# Nanobody design review: the HigA antidote protein

Target, a HigA family addiction module antidote protein: MLQHAAHPGEVLKDELEELGITPTELARQIDVPANRMSQIIQGKRSITGDTALRLGHWFKTDPQFWMNLQAQFDLVAAQETAGETIQALPTRPTEQGASTQPR

Starting nanobody (VHH): EVQLVESGGGLVQPGGSLRLSCAASGFTLRFFKMSWVRQAPGKGLEWIGRIFVVGGTKYNPSLKSLVTISRDNSKNTLYLQMNSLRAEDTATYYCATSTYSRRNRLGADYWGQGTTVTVSS

The site comprises the target's N-terminal loop, an acidic helix carrying Glu10, Asp14, Glu15 and Glu18, and a helical patch around Phe65. Initially, the binder's CDR1 spans the loop and the patch, CDR2 sits around target Glu15, and CDR3 lies beside target Val11. Numbering is sequential along each chain, without an antibody scheme. All structures and binding outcomes here are computed, not measured.

## CDR1 and CDR2 around target Phe65

Trial 1 installs R30E, V54I and T99P, and the result is predicted to be a superior binder. In CDR2, Ile54 keeps valine's backbone hydrogen bond to target Glu15 and its contacts with Glu15, Phe59 and Phe65, and also reaches Trp66. Binder Glu30 rests against target Phe65 as arginine did, while position 99 makes no lasting contact either way.

Elsewhere, binder Leu106 replaces Val2 against target His4, and binder Tyr100 leaves target Ala6 and Glu10. Fuller packing of the aromatic patch may explain the gain, though no substitution is isolated. This design becomes the current lead.

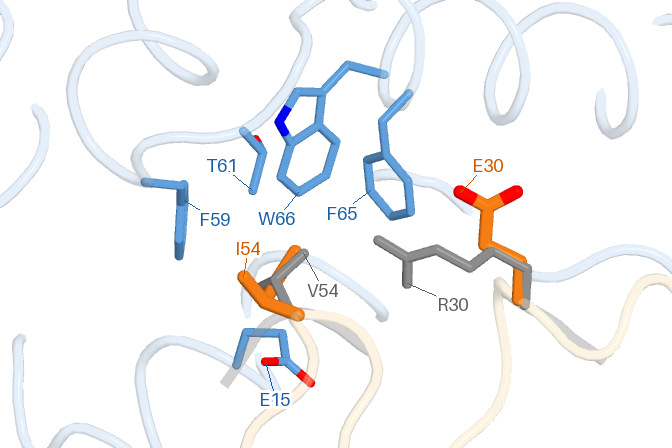
V54I and R30E near target Glu15, Phe59, Phe65 and Trp66, with old side chains gray, new ones orange and target residues blue. Dashes in these pictures mark polar contacts in a single prediction; the text goes by what most predictions agree on, which may be fewer bonds.

Under F27S and V53L, in trial 2, predicted binding is far worse. In the current lead, Val53 nestles against target Val11, Glu15 and Phe65, its backbone bonded to Glu15, while binder Phe27 only grazes target Leu2 and His4. The variant cannot be placed reliably, so crowding by leucine is only an inference. Neither substitution is kept.

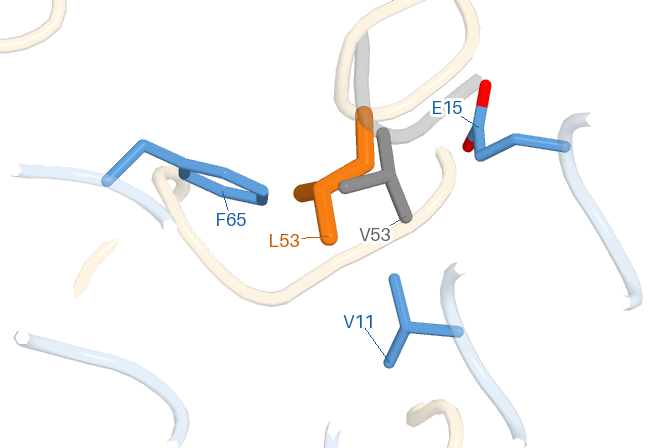
V53L beside target Val11, Glu15 and Phe65.

In trial 3, E30D, F52N and V53L make the binder much looser in prediction than the current lead, which stands. Leucine recurs, now with a shorter acid facing target Phe65 and without the CDR2 ring that covered target Glu18. No dependable complex emerges, and any of the three could be responsible.

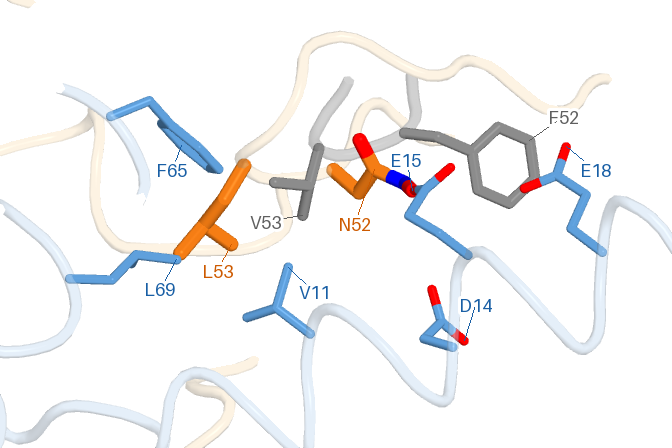
V53L and F52N near target Val11, Glu15, Glu18 and Phe65.

If F31I and R103Y are made, as in trial 4, the binder is expected to bind far worse. CDR1's Phe31 lies across target Phe65, Asn68, Leu69 and Gln72, and CDR3's Arg103 leans on target Glu10. Branched isoleucine may not cover what a flat ring does, but the variant's position is too uncertain to tell. Both are dropped.

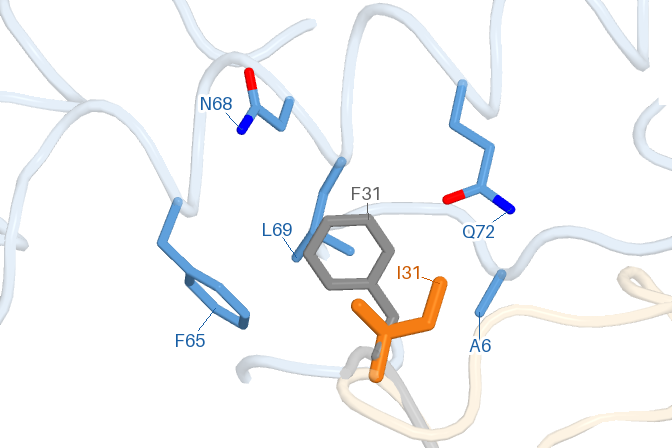
F31I among target Phe65, Asn68, Leu69 and Gln72.

## Along the acidic helix

Trial 5 introduces K33S and N104G, producing essentially no net change in predicted binding. CDR1's Lys33 gives up its salt bridge to target Asp14, and CDR3's Asn104 its backbone hydrogen bond to target Glu10. Neither replacement holds a contact, and binder Val53 stops packing against target Glu15. Both polar links seem dispensable, perhaps because water competes for them. The current lead is unchanged.

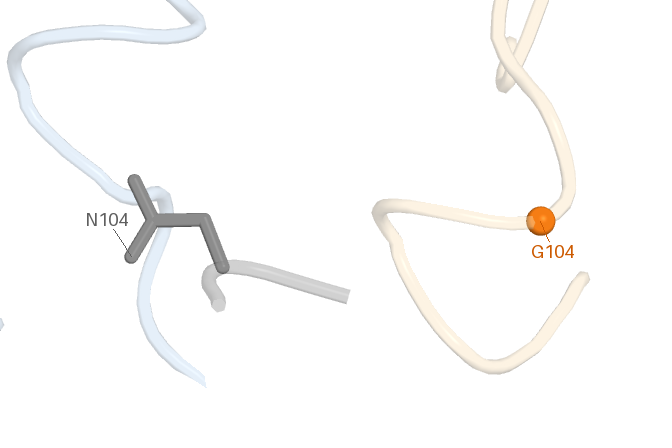
N104G, with the old binder laid onto the new pose and no target residue near enough to draw.

Trial 6 combines F31M, F52Y and N104V; modelled binding is greatly diminished, and all are discarded. Flexible methionine replaces the ring on the target's Phe65 patch, a hydroxyl joins the ring beside target Glu18, and valine replaces the asparagine at target Glu10. With no trustworthy placement, the cause is open, although Phe31 is again among the residues lost.

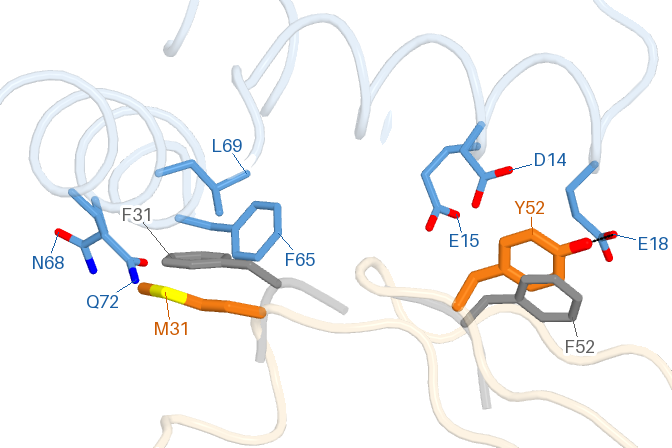
F31M and F52Y near target Glu18, Phe65, Leu69 and Gln72.

With V53I, S101G and N104Y installed, trial 7 is predicted to be a far inferior binder and is set aside. Binder Ser101 only skims target Glu10 and Asp14, and Asn104 has already appeared replaceable by glycine. Isoleucine may crowd target Val11 and Phe65, or the other two may disturb CDR3, but there is no reliable structure to decide.

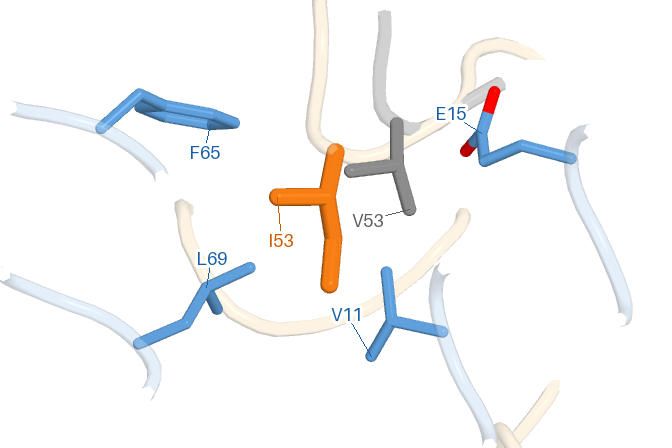
V53I beside target Val11, Glu15, Phe65 and Leu69.

Under trial 8's Y100D and R105P, computed binding is about the same. Binder Tyr100 had rested on target Val11 and Asp14, whereas aspartate sits near the like charge of target Glu10. Proline loses Arg105's faint touch on target His4. Tolerance of both suggests that these CDR3 side chains contribute little. The current lead stays.

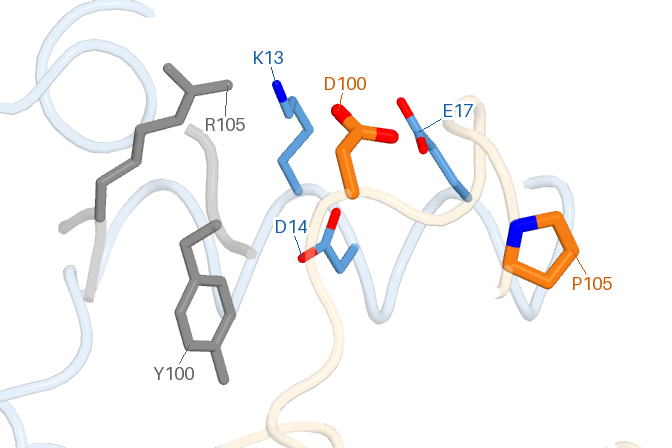
R105P and Y100D with target Lys13, Asp14 and Glu17, the old binder laid onto the new pose.

Y100P and N104G, in trial 9, leave the binder neither tighter nor looser in prediction. Pro100 retains contact with target Val11 and trades Asp14 for Glu10, while Gly104 again forgoes the bond to Glu10. This stretch of CDR3 looks permissive, but neither substitution is carried forward.

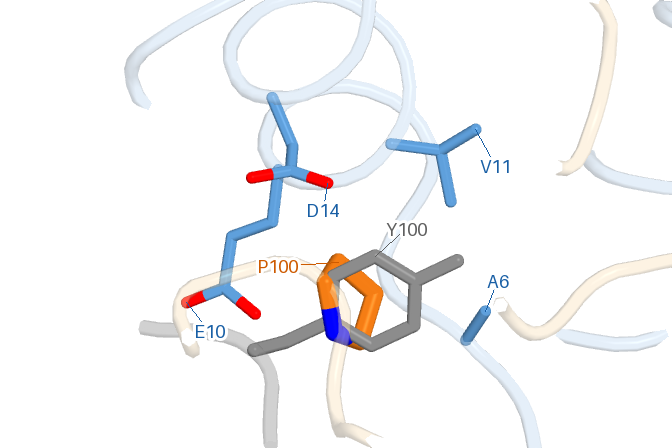
Y100P beside target Ala6, Glu10, Val11 and Asp14.

## CDR2 and target Glu15

If trial 10's I54K, R103G and L106V are made, the binder is expected to bind far worse. Lysine puts a charge where isoleucine met target Phe59, Phe65 and Trp66, plausibly a costly place to shed water. The CDR3 substitutions also trim side chains touching target Glu10 and His4. No credible binding mode separates these effects, and none is kept.

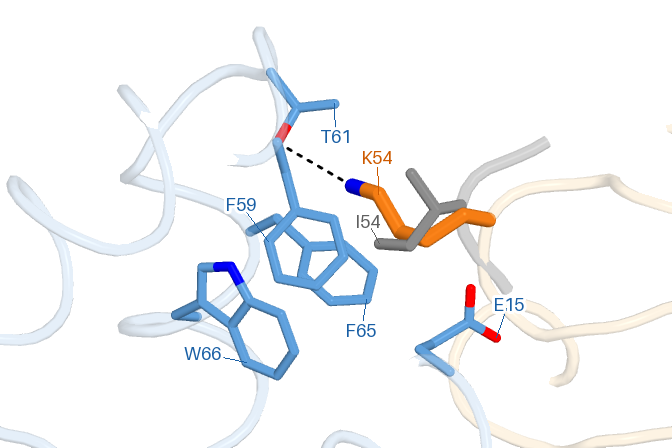
I54K near target Glu15, Phe59, Phe65 and Trp66.

Introduced in trial 11, V53M and N104R produce a loss in predicted binding and are dropped. Met53 preserves valine's contacts, but neighbouring Ile54 loses its backbone hydrogen bond to target Glu15. Arg104 forms no stable contact in place of the bond to target Glu10, despite its complementary charge. Methionine may be pliable enough to fit while still nudging the CDR2 backbone.

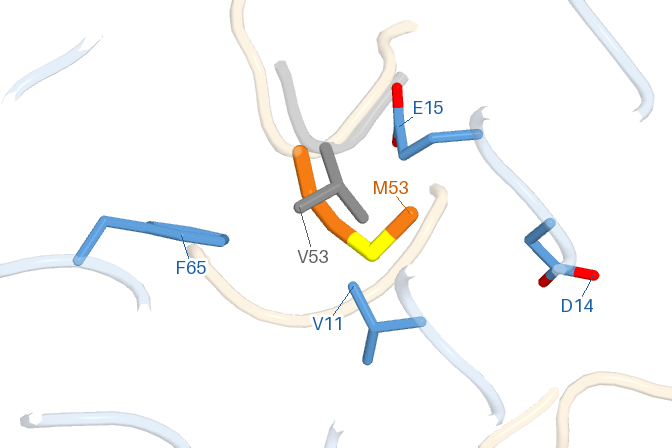
V53M beside target Val11, Asp14, Glu15 and Phe65.

Trial 12 pairs K33H with F52K; modelled binding is diminished. His33 only brushes target Asp14 and Glu15, losing lysine's salt bridge. Lys52 forms salt bridges to target Glu15 and Glu18, and binder Arg50 gains one to Glu18, but binder Val53 loses both its packing and its backbone bond to Glu15. Added charge pairs apparently cannot make up for that grip, and the current lead stands.

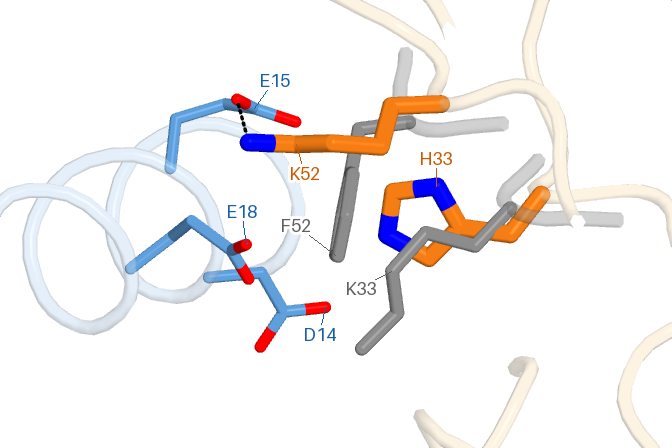
F52K and K33H facing target Asp14, Glu15 and Glu18.

## CDR1 at the N-terminal loop and target Gln72

With G26E and F32S installed, trial 13 is predicted to be an inferior binder. Gly26 pairs its backbone with those of target Gln3 and His4, whereas Glu26 holds only Gln3. Ser32 loses the ring's contacts with target His4, Ala5 and Ala6. The binder shifts, and its Phe52 replaces Val53 in packing against target Glu15. A weaker hold on the loop probably contributes, and both substitutions are dropped.

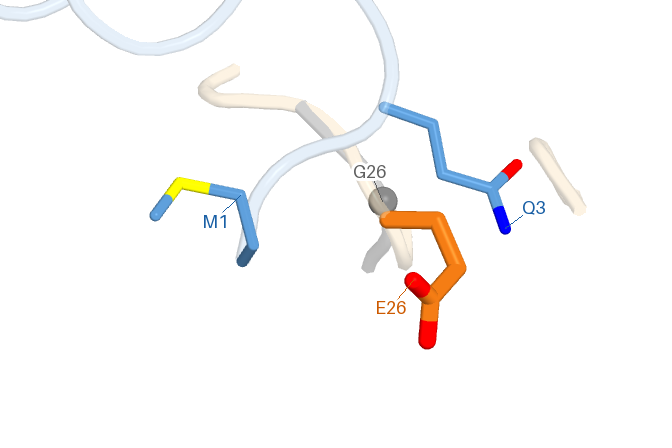
G26E beside target Met1 and Gln3.

Under T28S, E30D and F52V, in trial 14, predicted binding is far worse. All three shrink contacting side chains: Thr28 hydrogen-bonds to and touches target Gln72, Glu30 meets target Phe65, and Phe52 covers target Glu18. Lost packing is a reasonable guess, but the variant finds no convincing position and is not kept.

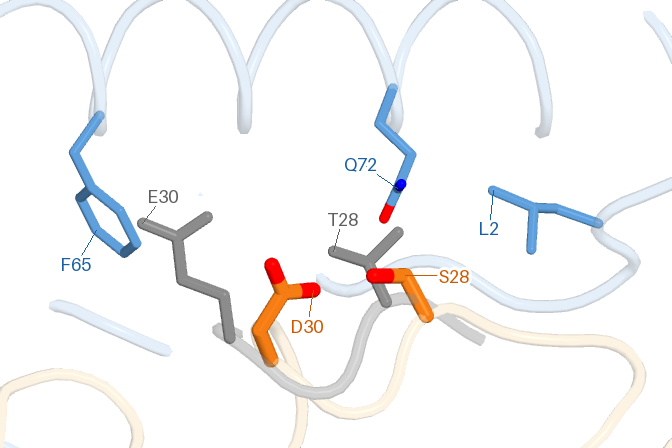
T28S and E30D near target Leu2, Phe65 and Gln72.

In trial 15, G26N, F32R and S101N are expected to make the binder looser. Asn26 touches target Gln3 and keeps that backbone bond but loses the one to His4. Arg32 hydrogen-bonds to target His4 yet leaves Ala5 and Ala6, and Asn101 remains peripheral. Binder Tyr100 regains target Ala6 and Glu10, while Val53 and Leu106 lose packing against target Glu15 and His4 respectively. The new contacts seem not to compensate, so the current lead stays.

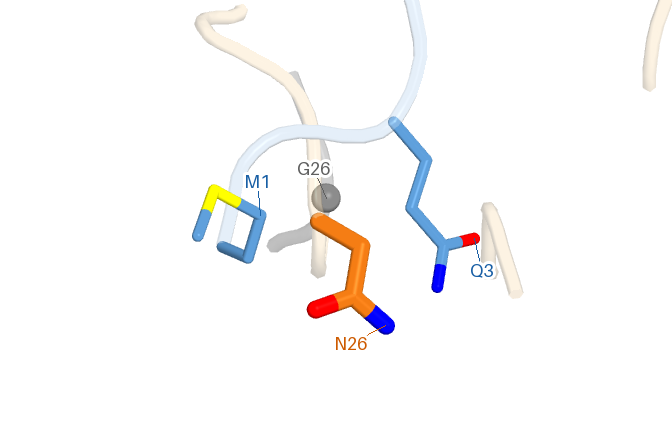
G26N beside target Met1 and Gln3.

## The CDR2 turn

If G55T and R105L are made, as in trial 16, the binder is predicted to bind better. Where Gly55 had no persistent contact, Thr55 hydrogen-bonds to target Glu15 through both backbone and side chain, and lies against Glu15 and Leu19. Binder Phe52 also gains contact with Glu15. Leu105 loses arginine's slight touch on target His4, and binder Leu106 leaves His4 too. Threonine's hydroxyl and methyl suit this mixed surface and probably explain the gain, though G55T is not tested alone. Both are kept.

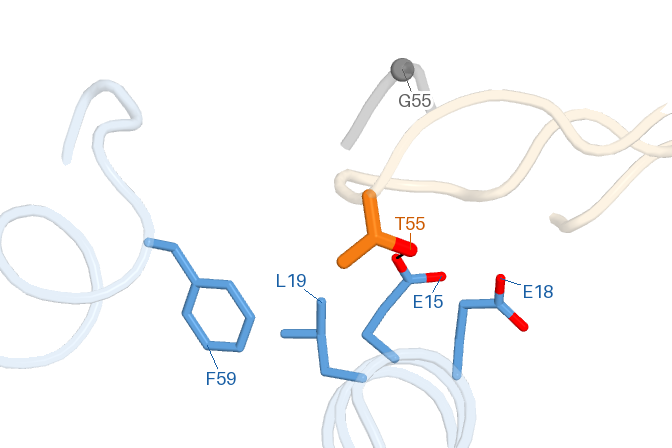
G55T near target Glu15, Glu18, Leu19 and Phe59, the old binder laid onto the new pose.

## The whole interface

The best design carries R30E, V54I, G55T, T99P and R105L. It is predicted to bind far better than the start, with moderate confidence in its modelled interface.

Its sequence: EVQLVESGGGLVQPGGSLRLSCAASGFTLEFFKMSWVRQAPGKGLEWIGRIFVITGTKYNPSLKSLVTISRDNSKNTLYLQMNSLRAEDTATYYCATSPYSRRNLLGADYWGQGTTVTVSS

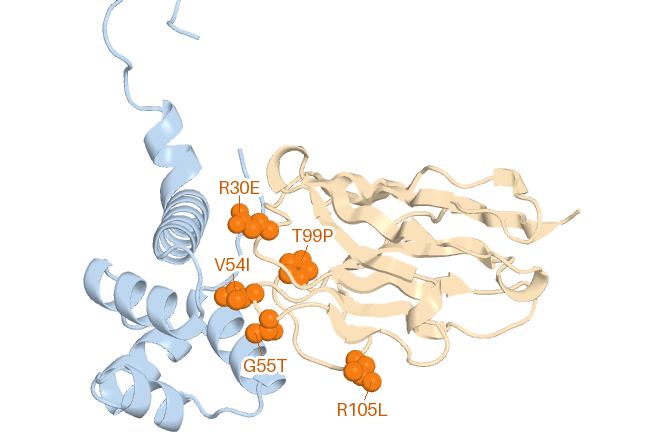
The final complex, target pale blue and binder pale orange, with side chains that differ from the start as orange spheres.

The predictions favor a CDR2 that surrounds target Glu15 with hydrogen bonds while covering the adjacent hydrophobic surface: phenylalanine at binder position 52, compact valine at 53, isoleucine at 54 and threonine at 55. In CDR1, they favor Gly26 and an aromatic Phe32 against the target's N-terminal loop, Thr28 at target Gln72, and Phe31 across the target's Phe65 patch. Binder positions 33, 100, 104 and 105 accept at least some replacements.

They disfavor enlarging binder residue 53, charging 54, replacing the rings at 31, 32 or 52, and gaining salt bridges at the expense of backbone bonds to target Glu15. Every trial combines substitutions, so each of these preferences remains an inference.